The target is a bacterial flavodoxin-like domain-containing protein.

Target sequence: MSTLVVYESMFGNTRHVAEAIARGVATIGAVKTVPVSKAREEDVSAYDLLIVGGPTHVHGMSRESTRRGAEATARKPDSTVTLEPDATSEGIREWLSSLPPSHGRAVAFDTRADAPPLLTGRASKGIEKKLRHLGFDLVAESESFLVDKESHLEDDEAARAEQWGRVLAQHQ

Starting nanobody, numbered sequentially along the chain: QLQLVESGGGLVQAGGSMRLSCAASGSISGSIVGWHRQAPGKQRELVAAIVSDTSNYDDSVKGRFTISRDNTKNTVYLQMNSLKVEDTAVYYCARYDALFITPEYWGQGTQVTVSS

The predicted pose of the binder on its target:
């Protein structure tokens, strides 16, 4: 079985989660993990499972405007975060909109701040909706991983992500 | 550096209306701004937020409160209708950090008292 993990990450947290999930899934087969900026180079239909994840911005998946806002905040002299190399390119929303109809198997995840639900939403629900619209069979409920106010994963979230990957692998 | 100043609070009869203003010392265009309230002995709670052009409300105020923004005046408003005694609180505006989605700047608050 082969798995493709596609992730969007501005500050590294979603990349770390994607890498942890990939370690869990690798127990039963080959896994390729790519940032969304390189996802157009991949043939999604060549893989048995697609795992897609991104950061939760306000009201779900990132948009150009919310990416620009986060970039501006990160560039301030007193910033505590470092932008990922591809943080300014298109995100998961745009990439999924570029895909042709599909019939493979998929699952979504996100990262999100521990903040009032009124503000955060969940990016993975938007990803799920787009994957379902494309024709993917969603093989598990989406999962969400918490980031603290200093933009680091909360304790045990990487371990939880790896275990989630093992569970996904067992479902195959 | 950004300063937020609430105004418009006071005493109002139950069933009445009141509009709060949150004046910012700089641009709030595209910002996340929320109205919070804190009743005596209770935790501060977010009741309304405006994000870009989208407004969200806590269930306790939905349909009665309206948040809006005037970017030319750098001001966010909270229109409060059909006020209830339980709406009595100090109301604070806050601008959220877009990156961490946490309150970055707070006003000093304005008291709203709803009498029966």
């Amino acid at each position: 079985m082969s798995t493709l993990v596609v992730y969007e990450s501005m500050f590294g947290n979603t990349r770390h989660v994607a890498e942890a999930i990939a370690r869990g899934v690798a127990t039963i087969g080959a896994v390729k993990t790519v940032p969304v900026s390189k996802a157009r180079e991949e043939d999604v239909s060549a893989y048995d499972l697609l795992i897609v994840g991104g950061p939760t911005h306000v009201h779900g998946m990132s948009r150009e405007s919310t990416r620009r806002g986060a970039e501006a905040t990160a560039r301030k002299p007193d910033s505590t975060v470092t932008l990922e190399p591809d943080a300014t390119s298109e995100g998961i929303r745009e990439w999924l909109s570029s895909l042709p109809p599909s019939h493979g198997r998929a699952v979504a995840f996100d990262t999100r701040a521990d903040a009032p639900p009124l503000l955060t939403g969940r990016a993975s629900k938007g990803i799920e909706k787009k994957l379902r619209h494309l024709g993917f069979d969603l093989v598990a409920e989406s999962e969400s991983f918490l980031v603290d106010k200093e933009s680091h994963l909360e304790d045990d979230e990487a371990a939880r992500a790896e275990q989630w990957g093992r569970v996904l692998a067992q479902h195959q | 550096q950004l300063q937020l100043v609430e105004s418009g609070g006071g005493l109002v009869q139950a069933g009445g209306s009141m509009r709060l203003s949150c004046a910012a010392s700089g641009s709030i265009s595209g910002s996340i701004v929320g109205w919070h309230r804190q009743a005596p002995g209770k935790q501060r709670e977010l009741v309304a937020a405006i994000v870009s052009d989208t407004s969200n409300y806590d269930d306790s105020v939905k349909g009665r409160f309206t948040i809006s923004r005037d970017n030319t005046k750098n001001t966010v408003y909270l229109q409060m209708n059909s006020l209830k005694v339980e709406d009595t609180a100090v109301y604070y505006c806050a601008r959220y950090d877009a990156l961490f989605i946490t309150p970055e700047y707070w006003g000093q608050g304005t008291q709203v008292t709803v009498s029966s």

Each variant's structure and its change in binding are computed predictions, not measurements.

Are V51Y and N56S, both in the binder's CDR2, tolerated without loss of affinity? Yes, and predicted affinity even improves. The starting nanobody has no reliable placement on the target, but this design does. The Y51 ring rests against target V58 and T66 and hydrogen-bonds to the T66 backbone. The small S56 fits against target L118, hydrogen-bonding to its backbone and to target H59. Either change could be responsible, and this design becomes the baseline.

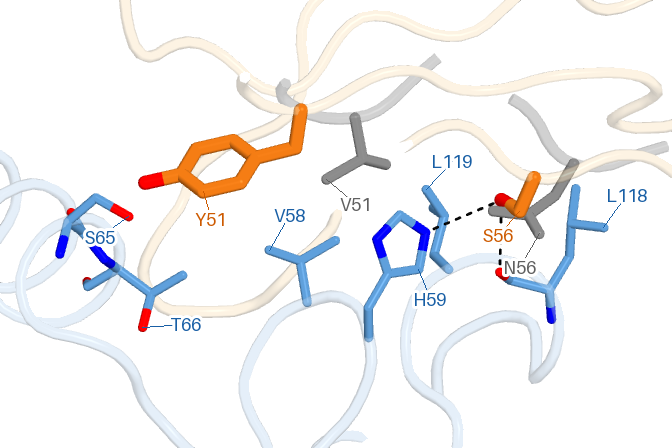
V51Y and N56S near target V58, H59, T66 and L118, with old side chains gray, new ones orange and target residues blue. Throughout, dashed lines are the polar contacts of just the one model drawn; a bond that most other predictions lack is treated as absent in the text.

Does T54S, in CDR2, impair binding? No, predicted binding stays about the same. Serine keeps threonine's contact with target H59 and adds a hydrogen bond to it, but binder L46 and A49 lose their packing against target P116 and L119, respectively. These effects may cancel, and the baseline keeps T54.

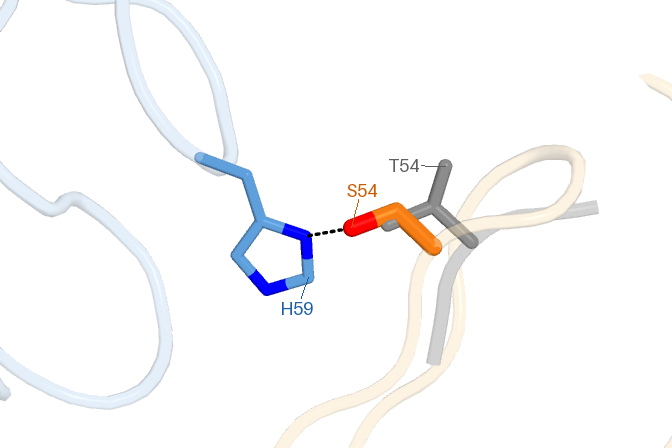
T54S beside target H59.

Does the variant with D97Y and E104W in CDR3 hold on more tightly? Seemingly not; its predicted grip loosens greatly. In the baseline, D97 grazes target T73 and E104 forms a salt bridge with target K76. With both acids replaced by bulky aromatics, no dependable complex emerges. The lost charge pair or the added bulk could be to blame, and neither change is kept.

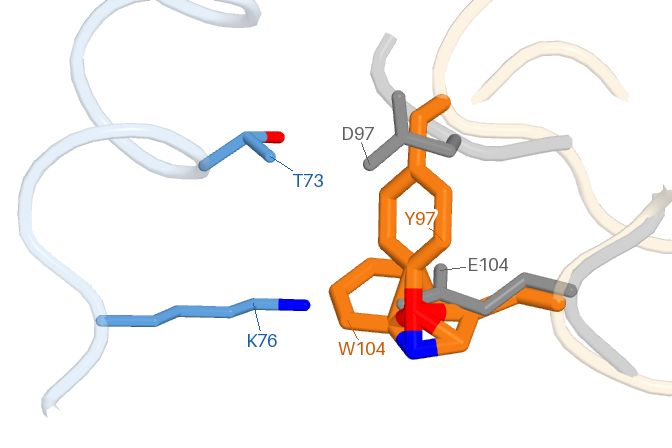
D97Y and E104W laid onto the earlier design's pose, near target T73 and K76.

Assume Y51Q in CDR2 and I101S in CDR3 are introduced. Is binding predicted to drop? Yes, sharply, and the binder's position becomes uncertain. The changes remove both the ring lying against target V58 and T66 and the isoleucine nestled among target H57, A115, L119 and T120. Polar replacements probably cover these partly hydrophobic surfaces poorly, so the baseline stands.

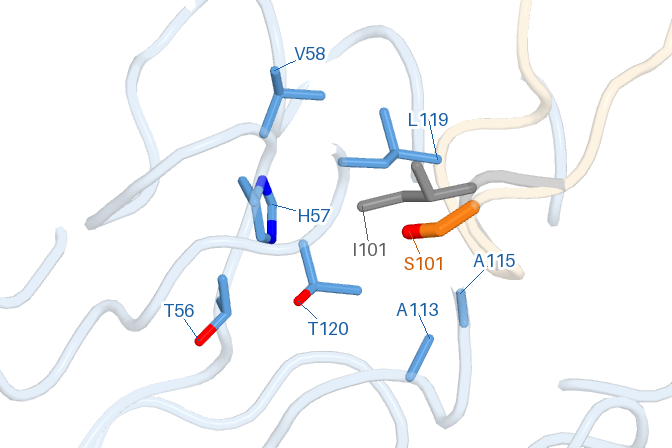
I101S among target H57, A115, L119 and T120.

Would a design with I32F in CDR1 and Y51F in CDR2 outcompete the baseline? No, it is predicted to lose badly, with no settled binding mode. Binder I32 and Y51 both lean on target V58 in the baseline. Phenylalanine adds bulk at 32, while at 51 it lacks the hydroxyl needed to bond to the target's T66 backbone. Either could matter, and both are dropped.

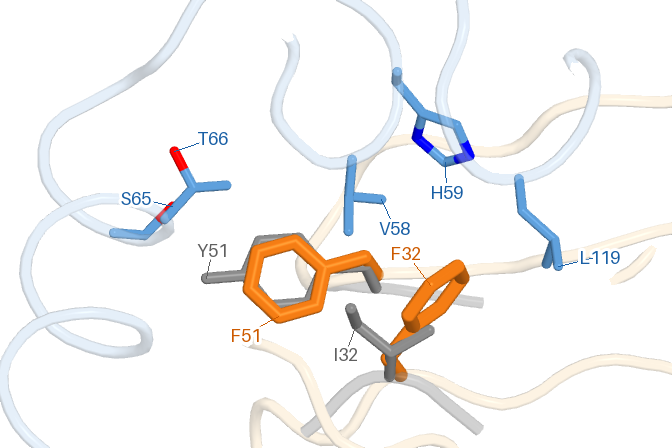
I32F and Y51F near target V58, H59 and T66.

Is I101T, on its own, predicted to improve on the baseline? No, it is a large step backward, and the nanobody can no longer be placed reliably. Threonine branches like isoleucine but is shorter and carries a hydroxyl. This suggests that the site formed by target H57, A115, L119 and T120 needs a larger, nonpolar occupant. The baseline is unchanged.

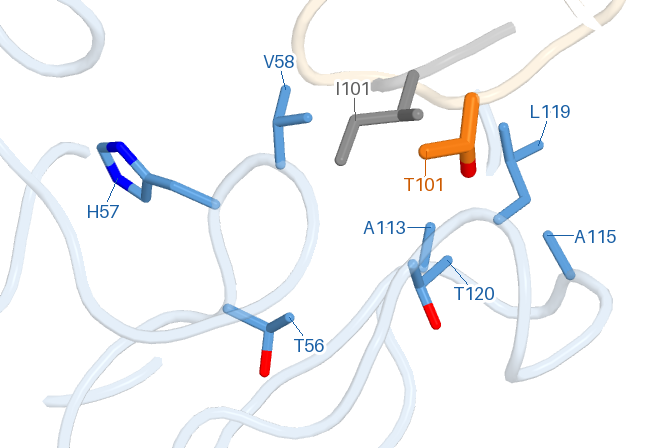
I101T facing target H57, A115, L119 and T120.

Is I101L tolerated at that same CDR3 position? Yes, and affinity is expected to rise. Leucine remains large and nonpolar, yet it only brushes target V58, A115, L119 and T120, in place of isoleucine's closer packing. Elsewhere, binder D53 gains a salt bridge with target R63 and binder T54 a hydrogen bond to target H59, while binder L46 and A49 ease off target L119. The benefit may come from the interface settling differently. L101 joins the baseline.

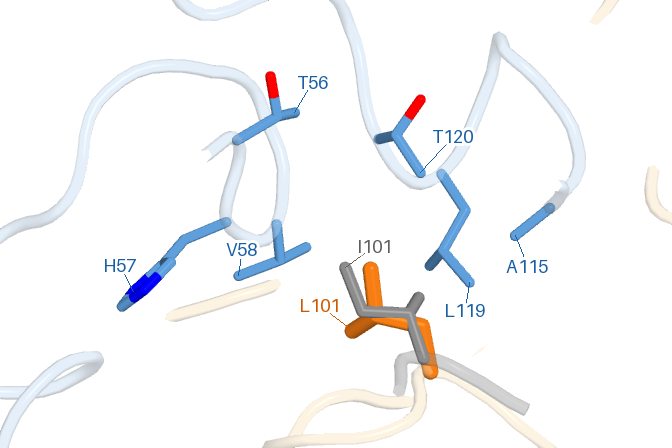
I101L near target V58, A115, L119 and T120.

Do I32L in CDR1 and S55M in CDR2 impair binding? Yes, modelled binding is weaker. L32 keeps isoleucine's contact with target V58 and also reaches L119, but M55 finds no lasting partner where serine skimmed target H59. Binder L46, F100 and L101 gain packing, while the hydrogen bonds from binder Y51 to target S65 and binder T54 to target H59 vanish, along with the salt bridge to target R63. The extra packing apparently fails to repay the polar losses, and neither change is retained.

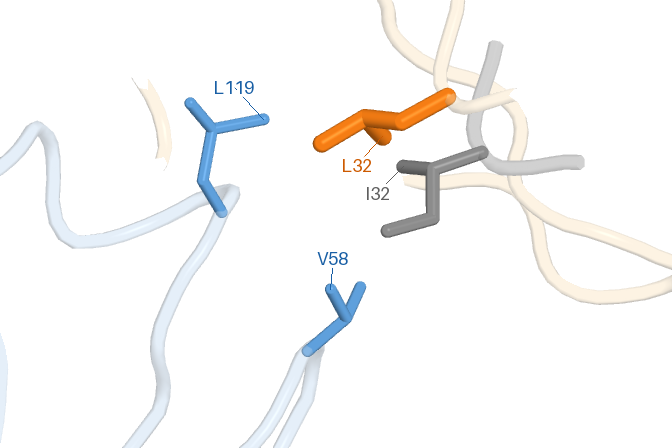
I32L beside target V58 and L119.

Does a design with Y51L in CDR2 and Y96F in CDR3 grip the target more tightly? Seemingly not; its predicted hold is far weaker and its placement unclear. Leucine cannot reproduce Y51's hydrogen bonds to target S65 and the T66 backbone. Phenylalanine keeps the ring that Y96 lays against target L119, so position 51 is the likelier cause, though this is not isolated. The baseline stays.

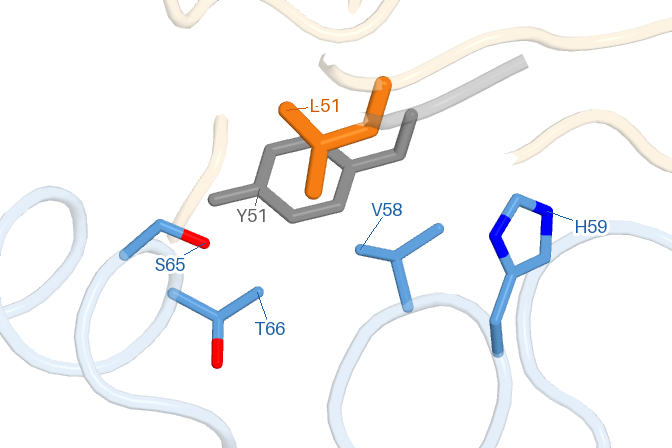
Y51L near target V58, S65 and T66.

Assume Y51V in CDR2 and L101G in CDR3 are made together. Is binding predicted to drop? Yes, steeply, with no convincing complex left. Restoring the original valine gives up the ring and hydroxyl that engage target V58, S65 and T66. Glycine leaves no side chain facing target A115 and L119, and may also loosen the loop. Both changes are set aside.

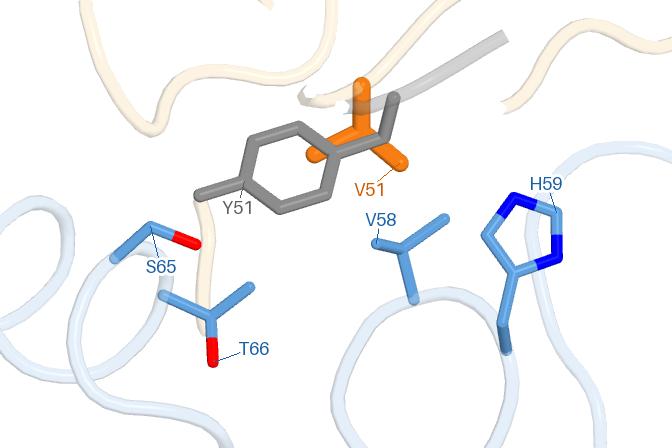
Y51V facing target V58, S65 and T66.

Would the A49H variant outcompete the baseline? No, it is expected to lose by a wide margin. This CDR2 alanine lies just within reach of target H59 and L119, and with histidine the binder finds no dependable position. A plausible reading is that the gap accepts a methyl group but not a polar ring. A49 stays.

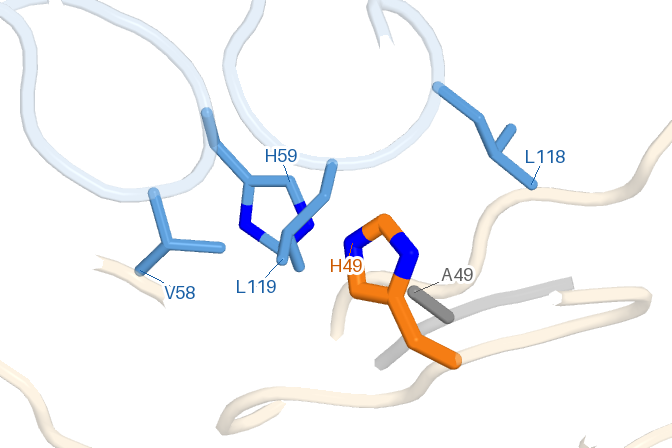
A49H near target H59, L118 and L119.

Is the design with Y96I and A98L, both in CDR3, predicted to improve on the baseline? Yes, it is an improvement. I96 lies against target L119 as tyrosine did, and L98 takes over alanine's contact with target G69. Binder D53 loses its salt bridge to target R63 and binder T54 its hydrogen bond to target H59, so the contacts alone do not explain the gain. The aliphatic side chains may simply fit these helical surfaces better, especially where glycine leaves room. Both enter the baseline.

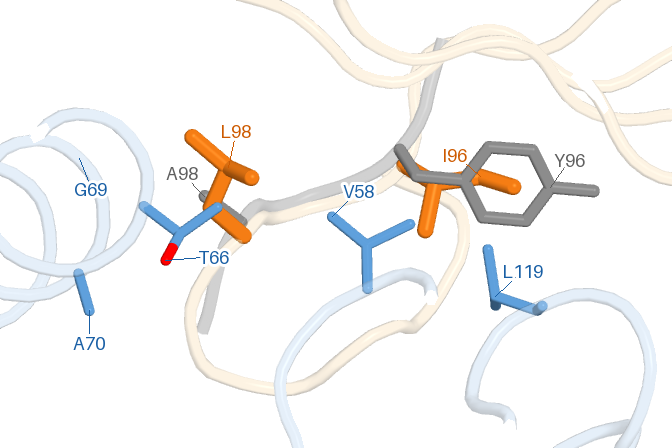
Y96I and A98L near target G69, A70 and L119.

Are A49L in CDR2 and F100Q in CDR3 tolerated without loss of affinity? No, predicted affinity falls greatly and the binding mode becomes uncertain. Leucine may crowd target H59, L118 and L119, which alanine only grazes. Glutamine removes the ring that F100 spreads across target T73, K149 and E150. The two effects cannot be separated, and neither change is carried forward.

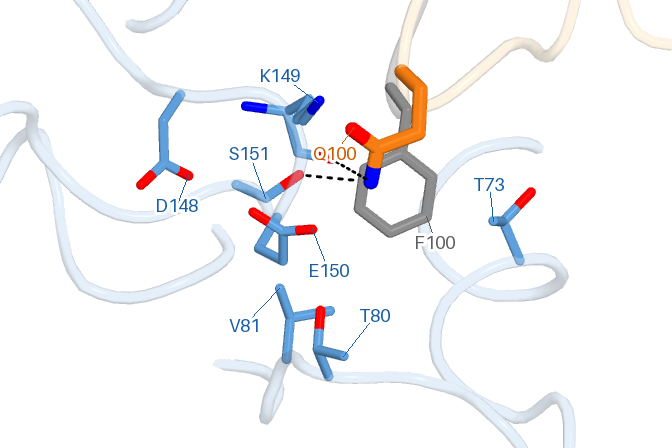
F100Q beside target T73, K149 and E150.

Do I32Y in CDR1 and T54R in CDR2 impair binding? Yes, predicted binding is severely impaired. Y32 keeps the contact with target V58, adds packing against L119, and hydrogen-bonds to target H59 and the L119 backbone. Binder L101 also packs more closely. However, where T54 rested on target H59, R54 brings a positive charge near target R63 and R93. Binder L46 loses its packing against target P116, and binder Y51 and D97 lose hydrogen bonds to target S65 and T73. Repulsion plausibly outweighs the new contacts, and the baseline holds.

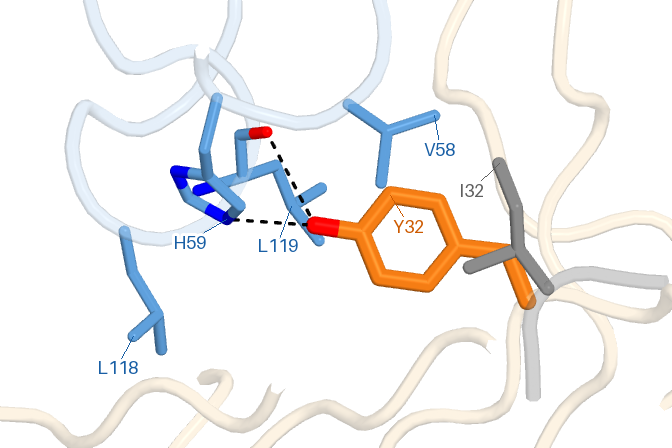
I32Y among target V58, H59, L118 and L119.

Does the variant with Y51L in CDR2 and L99Y in CDR3 hold on more tightly? Seemingly not; its modelled grip is much looser, with no trustworthy placement. Position 51 again gives up its ring against target V58 and T66 and its bond to S65. Binder L99 sits among target F11, A70, T73 and A74, a largely nonpolar pocket that tyrosine may overfill. Neither change is adopted.

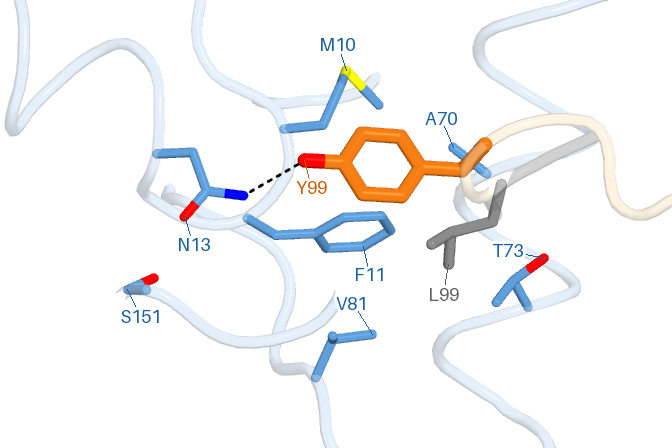
L99Y near target F11, A70 and T73.

The best design overall carries V51Y, N56S, Y96I, A98L and I101L. It is predicted to bind far better than the starting nanobody, with moderate confidence in the modelled interface.

Its sequence is: QLQLVESGGGLVQAGGSMRLSCAASGSISGSIVGWHRQAPGKQRELVAAIYSDTSSYDDSVKGRFTISRDNTKNTVYLQMNSLKVEDTAVYYCARIDLLFLTPEYWGQGTQVTVSS

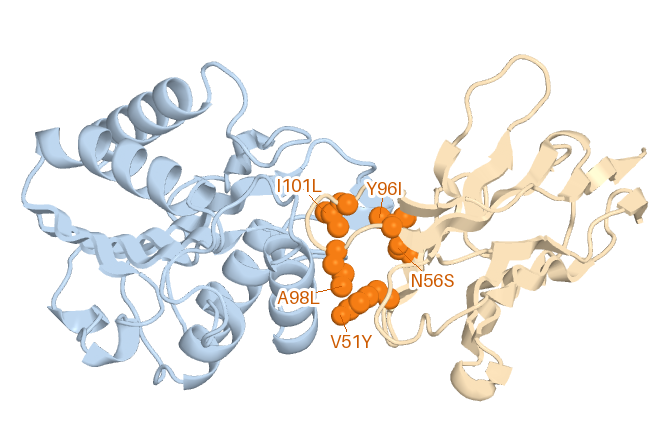
The whole final complex, with the target pale blue, the binder pale orange and side chains that differ from the start as orange spheres.

Against this target, the predictions favor a CDR2 that combines packing with hydrogen bonds: tyrosine at 51 against target V58, S65 and T66, and serine at 56 against target H59 and L118. Every design that replaces Y51 fares far worse, although each also carries a second change. In CDR3 they favor hydrophobic side chains, with I96 on target L119, L98 on G69, L99 in the pocket by F11 and A74, F100 across T73, K149 and E150, and L101 on V58. Binder D97 adds a hydrogen bond to target T73, binder I32 helps cover target V58, and framework L46 lies against target P116, L118 and L119.

The predictions also favor keeping binder position 49 small and 54 small and neutral. The clearest things to avoid are histidine at 49 and a short polar residue at 101, each tested alone. Paired changes argue less directly against positive charge at 54, aromatics at 32, 97, 99 or 104, and losing the ring at 100.